The target was the DUF4136 domain-containing protein from Altibacter.

Target sequence: MRGTIVMMLLLFSIANTGCASFKTSIVYTYTDMNNNTYHISGNKVRFDPVTASESSSGYYSGGTPFACILSEKSFLQIASLAESLLDASETHRTKRAMRTAILSSTENGSRRSVILAPSEARETLETLLASLRPD

Starting nanobody, numbered sequentially: QVQLQESGGGLVQAGGSLRLSCAASGITSSIFRMAWYRQTPGKQRERIAIIIYDFLPSYVDSVKGRFTISRDDAKNTMYLQMNSLIPEDTAVYYCNLRIVRNYEFYRFWGRGTQVTVSS

Backbone model:
């Protein structure tokens, strides 16, 4: 199924290249302060939490992995927060200190990665991502 | 197809004002990002003002307080109000639009409009 989805997206992209100035495929990766990671690609989100065996204590778990399909509204909200955080240099740090997170985007083969200090926008992004978790 | 057209450029004396417009046609999807860039000969294009989705506008320090980006979503038009112009603002100004369609971003550039500020 993954190969079929990728092939359909590639075919759709080829069909659209003559109509748009520049098509941009962006993948976001958000790693929270506990190293739990969200991957956002197209309409899909995958959550890869830290497991107890991976944690330094041997007891911490970031929860259950999940994957979901985004509505267009959720995608726009997540993408706008991610892009805003990537642009807000005052929230960036040079070292992975306590309470920092990592946000990355890959656009046209180019990767940007920033270390984020705590901020209201970061909390809003985490709340949106957490809201995707099935209960 | 999406097309962008800037207007409102021209020659103005220092201290004066101009309002640039960027009209977008062919929009059938959500507008994700609107931005103004400028470029002087021999230099890289600089993003000077941006609106991302429903966030408040953001500006580079050199124009903050003097320039205002805004939008009229009903007309798919973005504006740049430029006040207290100085000769250093002389450049070609470009609008840039990013839309979302089928969870993919599409970037569009205008052709540019010249702004010349005389001393």
């Amino acid at each position: 199924m993954r190969g079929t989805i990728v092939m359909m997206l590639l075919l759709f992209s080829i069909a659209n290249t003559g109509c748009a100035s520049f098509k941009t495929s962006i993948v976001y990766t958000y790693t929270d302060m506990n190293n739990n990671t969200y991957h956002i690609s197209g309409n899909k989100v995958r959550f890869d939490p830290v497991t107890a065996s991976e944690s330094s204590s041997g007891y911490y778990s970031g929860g259950t992995p999940f994957a979901c399909i985004l509505s267009e509204k959720s995608f726009l909200q997540i993408a706008s927060l991610a892009e805003s955080l990537l642009d807000a240099s005052e929230t960036h740090r040079t070292k992975r200190a306590m309470r920092t997170a990592i946000l990355s985007s890959t656009e046209n083969g180019s990767r940007r990665s920033v270390i984020l200090a705590p901020s209201e926008a970061r909390e809003t992004l985490e709340t949106l991502l957490a809201s995707l978790r099935p209960d | 197809q999406v097309q962008l057209q800037e207007s409102g450029g021209g020659l103005v004396q220092a201290g004066g004002s101009l309002r640039l417009s960027c009209a977008a046609s062919g929009i059938t999807s959500s507008i994700f990002r609107m931005a103004w860039y400028r470029q002087t000969p021999g230099k890289q294009r600089e993003r000077i003002a941006i609106i991302i989705y429903d966030f408040l506008p953001s500006y580079v320090d050199s124009v903050k307080g003097r320039f205002t980006i805004s939008r009229d979503d009903a007309k798919n038009t973005m504006y740049l109000q430029m006040n207290s112009l100085i000769p250093e603002d002389t450049a070609v100004y470009y609008c840039n639009l990013r839309i979302v369609r089928n969870y993919e971003f599409y970037r569009f550039w205008g052709r540019g409009t010249q702004v010349t500020v005389s001393s």

All structures and binding changes here were predicted by computer, and none was measured at the bench.

## Mutant 1: I52Y and D54N

Two edits in the binder's CDR2, I52Y and D54N, made predicted binding stronger. I52 had rested against S80 and E83 on a target helix. Tyrosine lay across E83 and S84 and reached target D87 with a hydrogen bond, which isoleucine's side chain cannot form. Position 54 made no consistent contact before or after. The new bond is a plausible cause, though removing an aspartate near an acidic helix may also have helped. Both edits were carried forward.

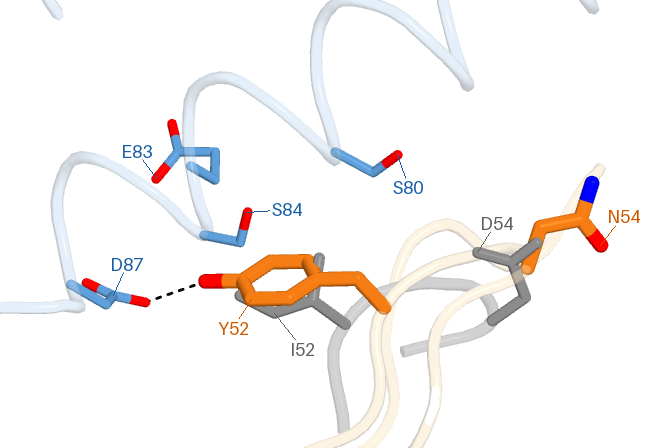
I52Y and D54N beside target S80, E83, S84 and D87, with old side chains in gray, new ones in orange and target residues in blue. Throughout, dashed lines are the polar contacts of just the one model drawn; only those that persist from model to model count as bonds in the text.

## Mutant 2: Y52M and R98Y

With Y52M in CDR2 and R98Y in CDR3, predicted binding was weaker than for the running best. Methionine still covered target E83 and S84 but lost the hydrogen bond to D87. Meanwhile, R98's salt bridge with target E107 gave way to a glancing tyrosine contact. Two polar links went at once, so this mutant could not show which mattered.

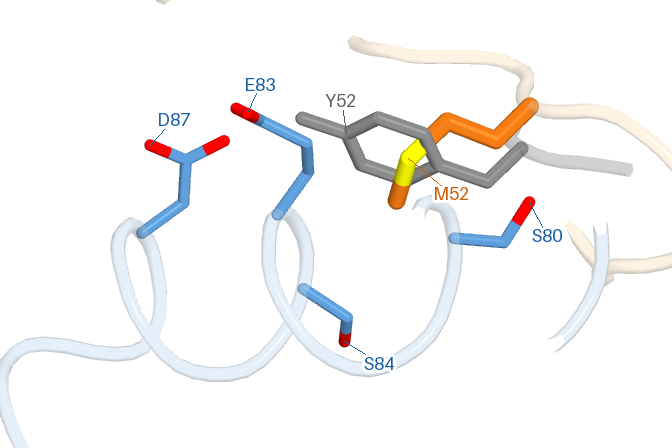
Y52M with target S80, E83, S84 and D87.

## Mutant 3: R107E

The CDR3 charge reversal R107E gave stronger predicted binding. In the running best, the arginine only grazed target F22, and glutamate brushed A20, S21 and F22 just as lightly. Nearby, binder F105 gained packing against target T24. These small shifts do not clearly explain the improvement. The edit joined the running best.

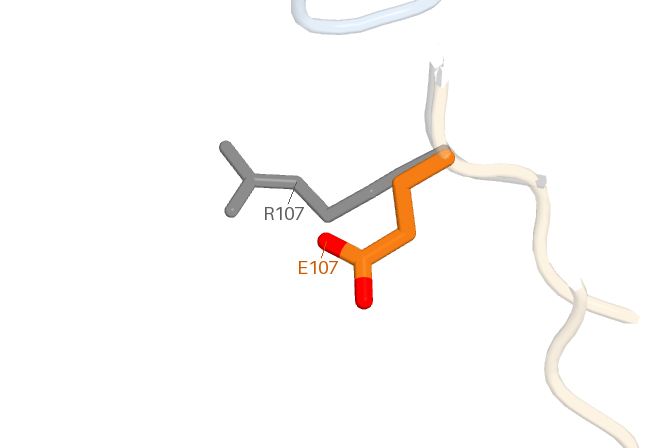
R107E, with the old binder overlaid on the new pose and no target residue near enough to draw.

## Mutant 4: Y52I and F105A

Pairing Y52I in CDR2 with F105A in CDR3 left predicted binding far weaker. Isoleucine touched target S80, E83 and S84 but offered D87 no hydrogen bond. F105 had packed against target T24, I26 and F75, and alanine kept only the I26 contact and the backbone hydrogen bond with T24. Either the lost polar link or the lost hydrophobic bulk could have been responsible, or both.

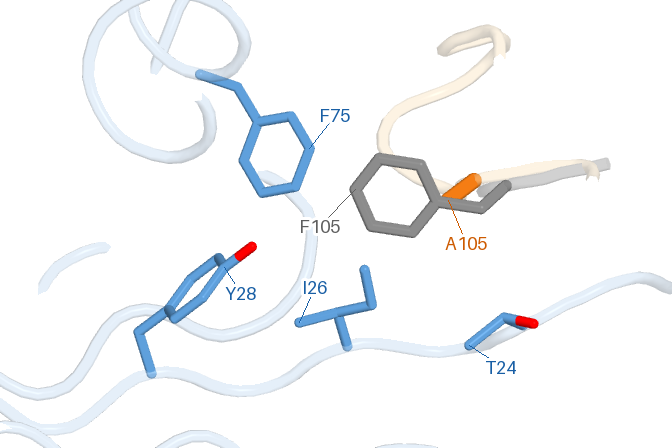
F105A with target T24, I26, Y28 and F75.

## Mutant 5: S30I

After S30I in CDR1, predicted binding was essentially unchanged. Serine had hardly reached L76 on the target helix, whereas isoleucine settled against it. However, binder F32 lost its own contact with that leucine, so one hydrophobic contact may simply have replaced another. The running best kept its serine.

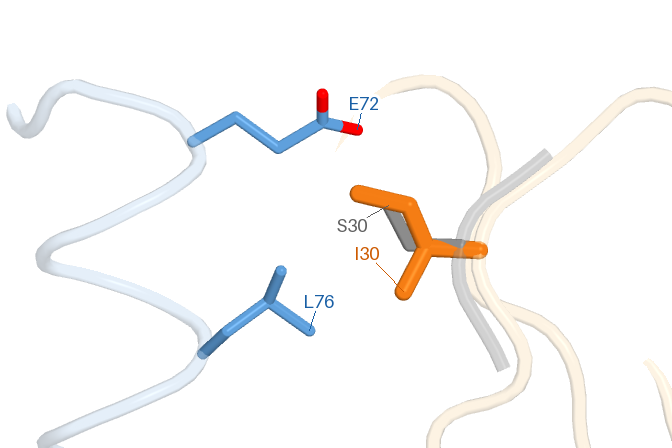
S30I next to target E72 and L76.

## Mutant 6: S30D and Y103D

Two aspartates, from S30D in CDR1 and Y103D in CDR3, weakened predicted binding. Y103 had spread across target G42, N43, L70, S71, E72 and F75, hydrogen bonding to the backbone of L70 and E72. The short aspartate touched and bonded to N43 alone. Binder D30 gained a salt bridge with target K73 and packing on L76, but sat near the like charge of E72. The shrunken footprint at 103 looks the likelier cause, although the edits were not separated here.

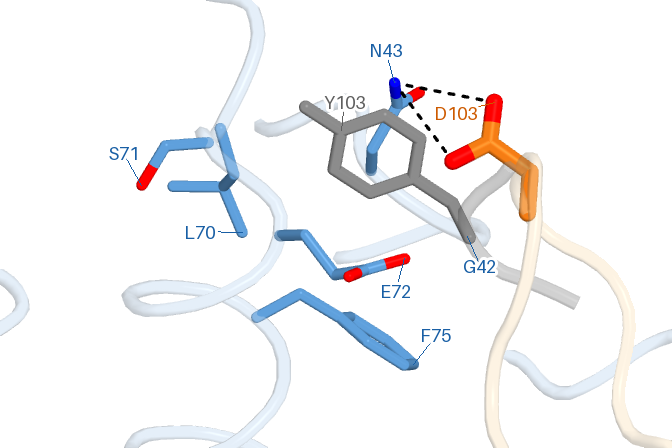
Y103D among target G42, N43, L70, S71, E72 and F75.

## Mutant 7: Y103N

On its own, Y103N in CDR3 produced weaker predicted binding. Like aspartate, asparagine exchanged the tyrosine's broad contacts for packing and a hydrogen bond at target N43. A new hydrogen bond from binder S30 to target E72 did not make up for it. Since asparagine is neutral, the shared problem was probably the loss of a large ring whose hydroxyl could reach the target backbone.

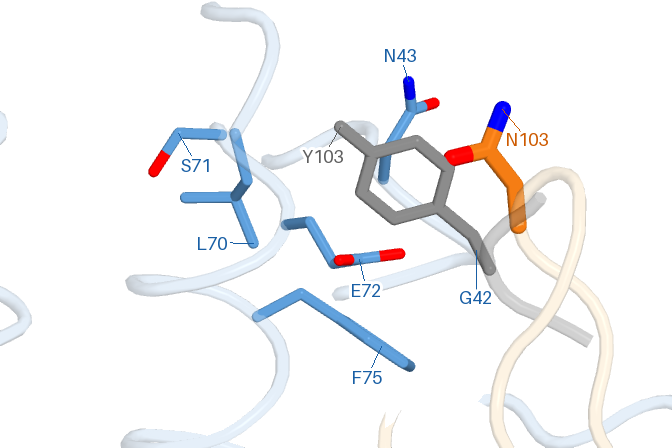
Y103N with target G42, N43, L70, S71, E72 and F75.

## Mutant 8: F32Y and V100H

For F32Y in CDR1 together with V100H in CDR3, predicted binding was much weaker. F32 had covered target L76, A79, S80 and E83, while V100 sat against E72, F75 and L76. The mutant could not be placed reliably on the target, so its contacts are unknown. Both edits added polarity against a partly hydrophobic helix face, which may have been the trouble, but neither can be singled out.

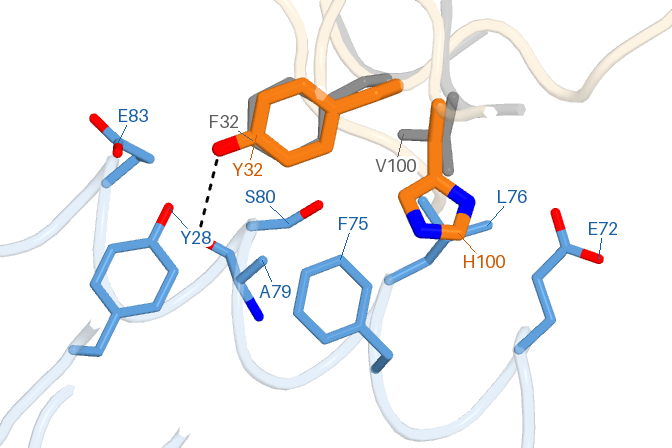
F32Y and V100H with target Y28, E72, F75, L76, A79, S80 and E83.

## Mutant 9: Y52F and F105A

Combining Y52F in CDR2 with F105A in CDR3 made predicted binding far weaker. Phenylalanine at 52 lay on target E83 and S84 but, lacking the hydroxyl, made no bond to D87. Alanine at 105 retained the backbone hydrogen bond with target T24 and none of the packing on T24, I26 or F75. Keeping a ring at 52 therefore did not rescue the kind of loss seen in mutant 4.

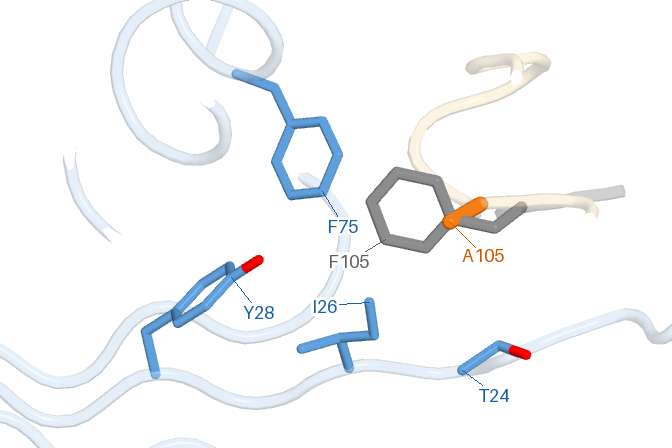
F105A beside target T24, I26, Y28 and F75.

## Mutant 10: Y52R and N54K

The CDR2 edits Y52R and N54K left predicted binding about level with the running best. Arginine kept the contact with target E83 and replaced the hydrogen bond to D87 with a salt bridge. N54 had skimmed target S80, L81 and S84, while lysine found no regular partner. In this pairing, one polar link to D87 may have stood in for another. Neither edit was kept.

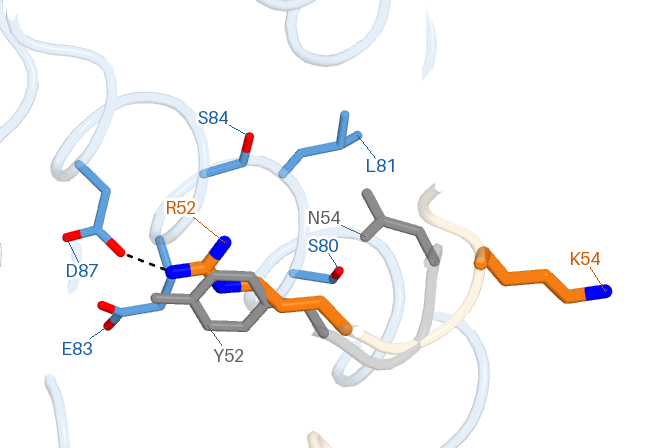
Y52R and N54K with target S80, L81, E83, S84 and D87.

## Mutant 11: F105A

With F105A as the only edit, predicted binding was weaker. The backbone hydrogen bond to target T24 survived, but packing on T24, I26 and F75 disappeared, suggesting that the ring contributed in its own right. The drop was smaller than in mutants 4 and 9, which came from the same running best. That implies Y52I and Y52F each added a cost, plausibly by losing the bond to target D87.

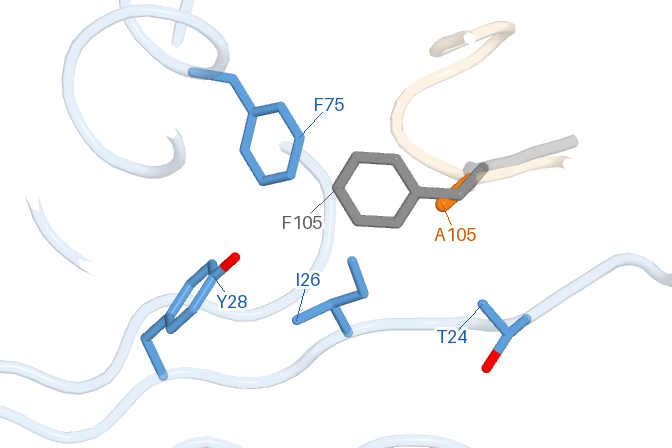
F105A and target residues T24, I26, Y28 and F75.

## Mutant 12: F105I

Another edit at this CDR3 position, F105I, also weakened predicted binding. Isoleucine preserved the backbone bond with target T24 and the contact with I26, but no longer packed against T24 or F75. Hydrophobic character alone was apparently insufficient. Phenylalanine's longer, flat side chain could span from I26 to the helix at F75, which the branched one did not.

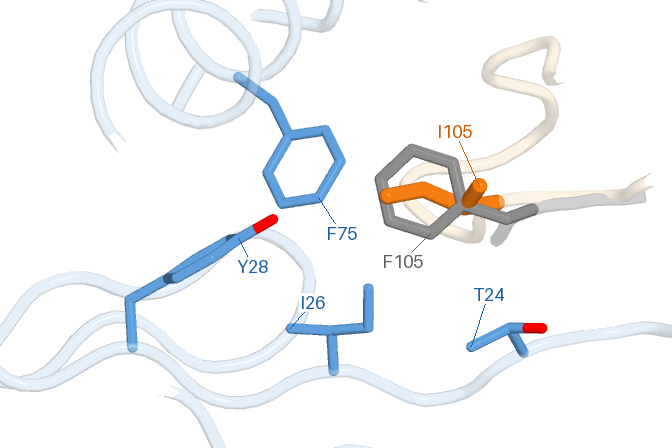
F105I with target T24, I26, Y28 and F75.

## Mutant 13: L56I

L56I in CDR2 strengthened predicted binding. Leucine had made only faint contact with target L81 and S84. Isoleucine, which branches closer to the backbone, packed against S84, and binder S58 came to rest on target D87. Although binder F105 lost its packing on target T24, the altered shape may have seated CDR2 better along the helix. This mutant became the running best.

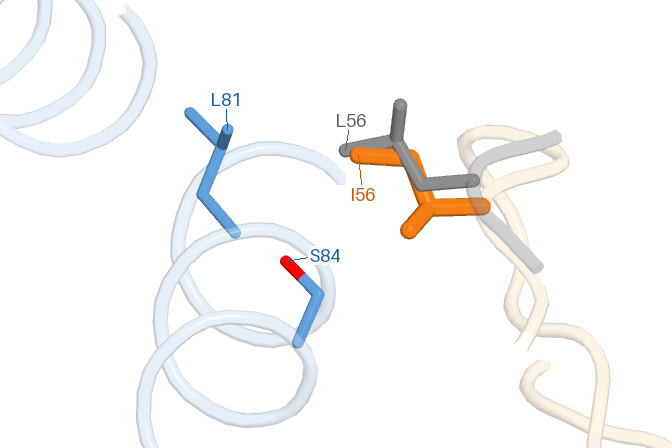
L56I beside target L81 and S84.

## Mutant 14: R33S and S58N

With R33S in CDR1 and S58N in CDR2, predicted binding came out stronger. Position 33 had no persistent target contact as either residue, and position 58 lay against target D87 both before and after. The contacts thus leave the gain unexplained, and neither edit can take the credit alone. Both were carried forward.

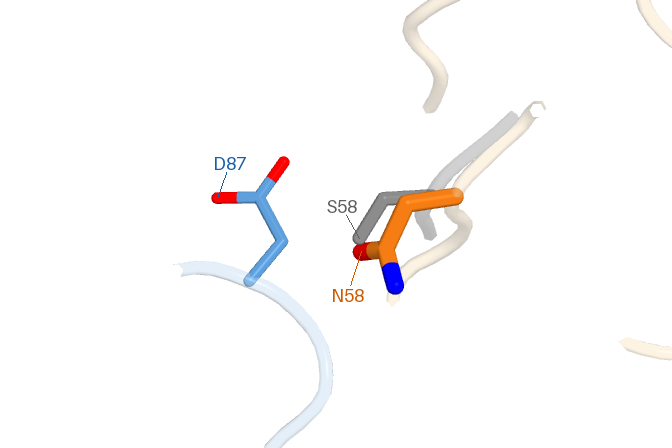
S58N next to target D87.

## Mutant 15: Y106E

Y106E in CDR3 made no appreciable difference to predicted binding. Glutamate leaned on target K23 as tyrosine had, without forming the salt bridge its charge might suggest. Binder E104 lost its own salt bridge to K23, binder R101 came near that like charge, and binder E107 lost a backbone hydrogen bond with target F22. The ring seemed dispensable, but the acid brought no net benefit and was not kept.

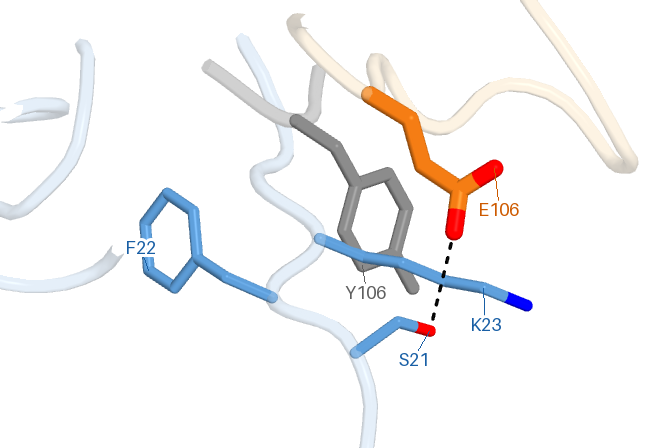
Y106E with target S21, F22 and K23.

## Mutant 16: R98Y

When R98Y in CDR3 was made alone, predicted binding held roughly steady. The salt bridge to target E107 vanished, and tyrosine made no lasting contact in its place, so the bridge appears to have contributed little. This points toward Y52M as the costly edit in mutant 2, though the running best had changed since then. R98 stayed.

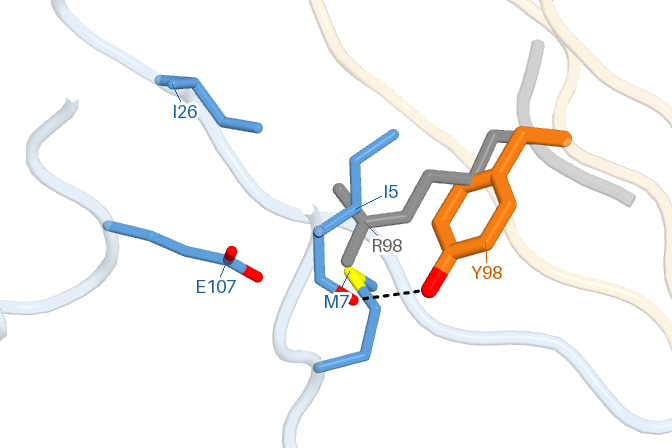
R98Y with target I5, M7, I26 and E107.

## Mutant 17: F105A

Repeating F105A on the updated running best again gave weaker predicted binding. Alanine still hydrogen bonded to target T24 through the backbone, but the packing on I26 and F75 was gone, and binder Y52 lost contact with target S84. The intervening CDR1 and CDR2 edits evidently had not made this CDR3 ring expendable.

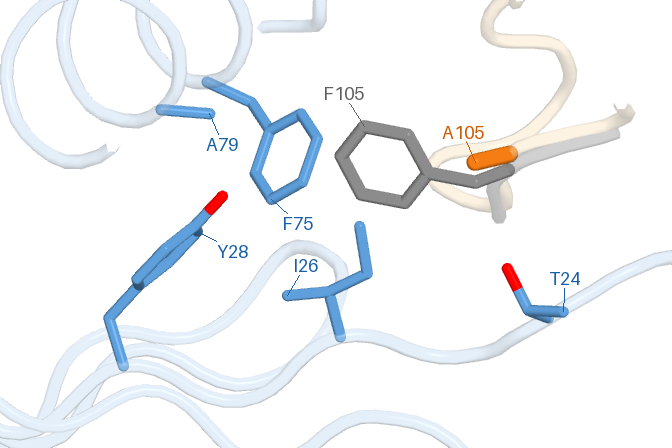
F105A with target T24, I26, Y28, F75 and A79.

## Mutant 18: I50L and Y52R

Together, the CDR2 edits I50L and Y52R made predicted binding much weaker. Position 50 only brushed target D87 in either form. Y52 had covered target E83, S84 and D87, whereas arginine packed on E83 alone and formed a salt bridge with D87. Binder N54, I56 and N58 lost their packing on target S80, S84 and D87 respectively, while binder F55 gained contact with S80.

Arginine had been tolerated in mutant 10, so it may have suited the revised loop less well, or I50L may have disturbed the loop. Neither edit was kept.

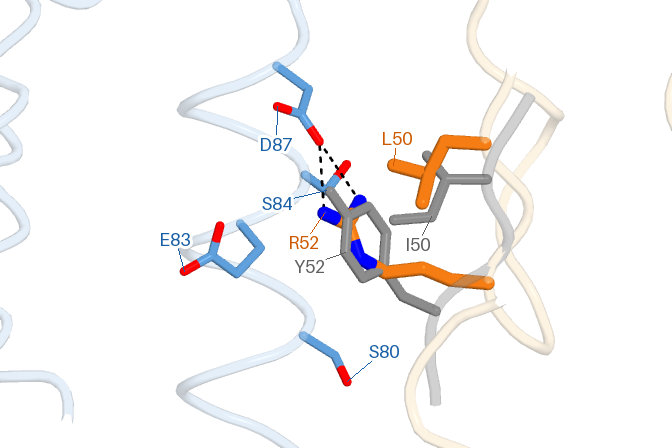
Y52R and I50L with target S80, E83, S84 and D87.

## The best design and what the predictions favor

Mutant 14 was the best overall, carrying R33S, I52Y, D54N, L56I, S58N and R107E. Its predicted binding was far stronger than the starting nanobody's, and its interface was modelled with confidence.

Final sequence: QVQLQESGGGLVQAGGSLRLSCAASGITSSIFSMAWYRQTPGKQRERIAIIYYNFIPNYVDSVKGRFTISRDDAKNTMYLQMNSLIPEDTAVYYCNLRIVRNYEFYEFWGRGTQVTVSS

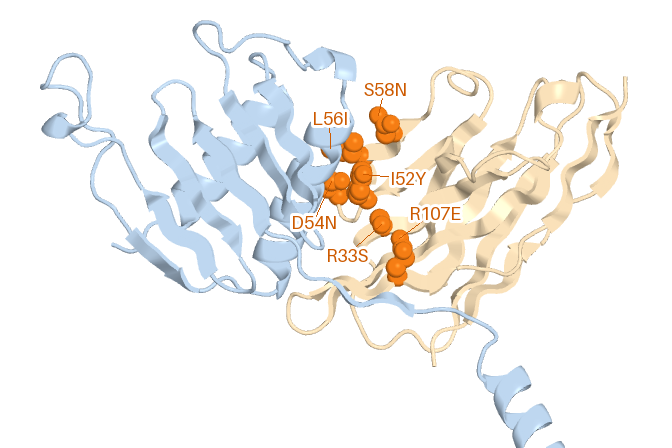
The final complex, with the target in pale blue, the binder in pale orange and side chains that differ from the start as orange spheres.

The predictions favored two large aromatic residues in the binder's CDR3. Y103 covered target G42, N43 and the start of the helix while bonding to the backbone of L70 and E72, and F105 bridged target I26 and F75. Backbone hydrogen bonds from binder positions 105 and 107 held the loop against the target strand at T24 and F22. Binder F32 and V100 supplied nonpolar contacts around target L76.

Farther along the helix, the favored residue at binder position 52 both packed against target E83 and made a polar link to D87. Tyrosine did this most dependably, while arginine was tolerated in one pairing and part of a large loss in another. Isoleucine was preferred to leucine at binder position 56, against target S84. Binder positions 30, 98 and 106 each tolerated a single edit without gain.

The predictions argued against shrinking the binder's Y103 or F105, giving position 52 a side chain that cannot bond to target D87, and making F32 and V100 more polar together.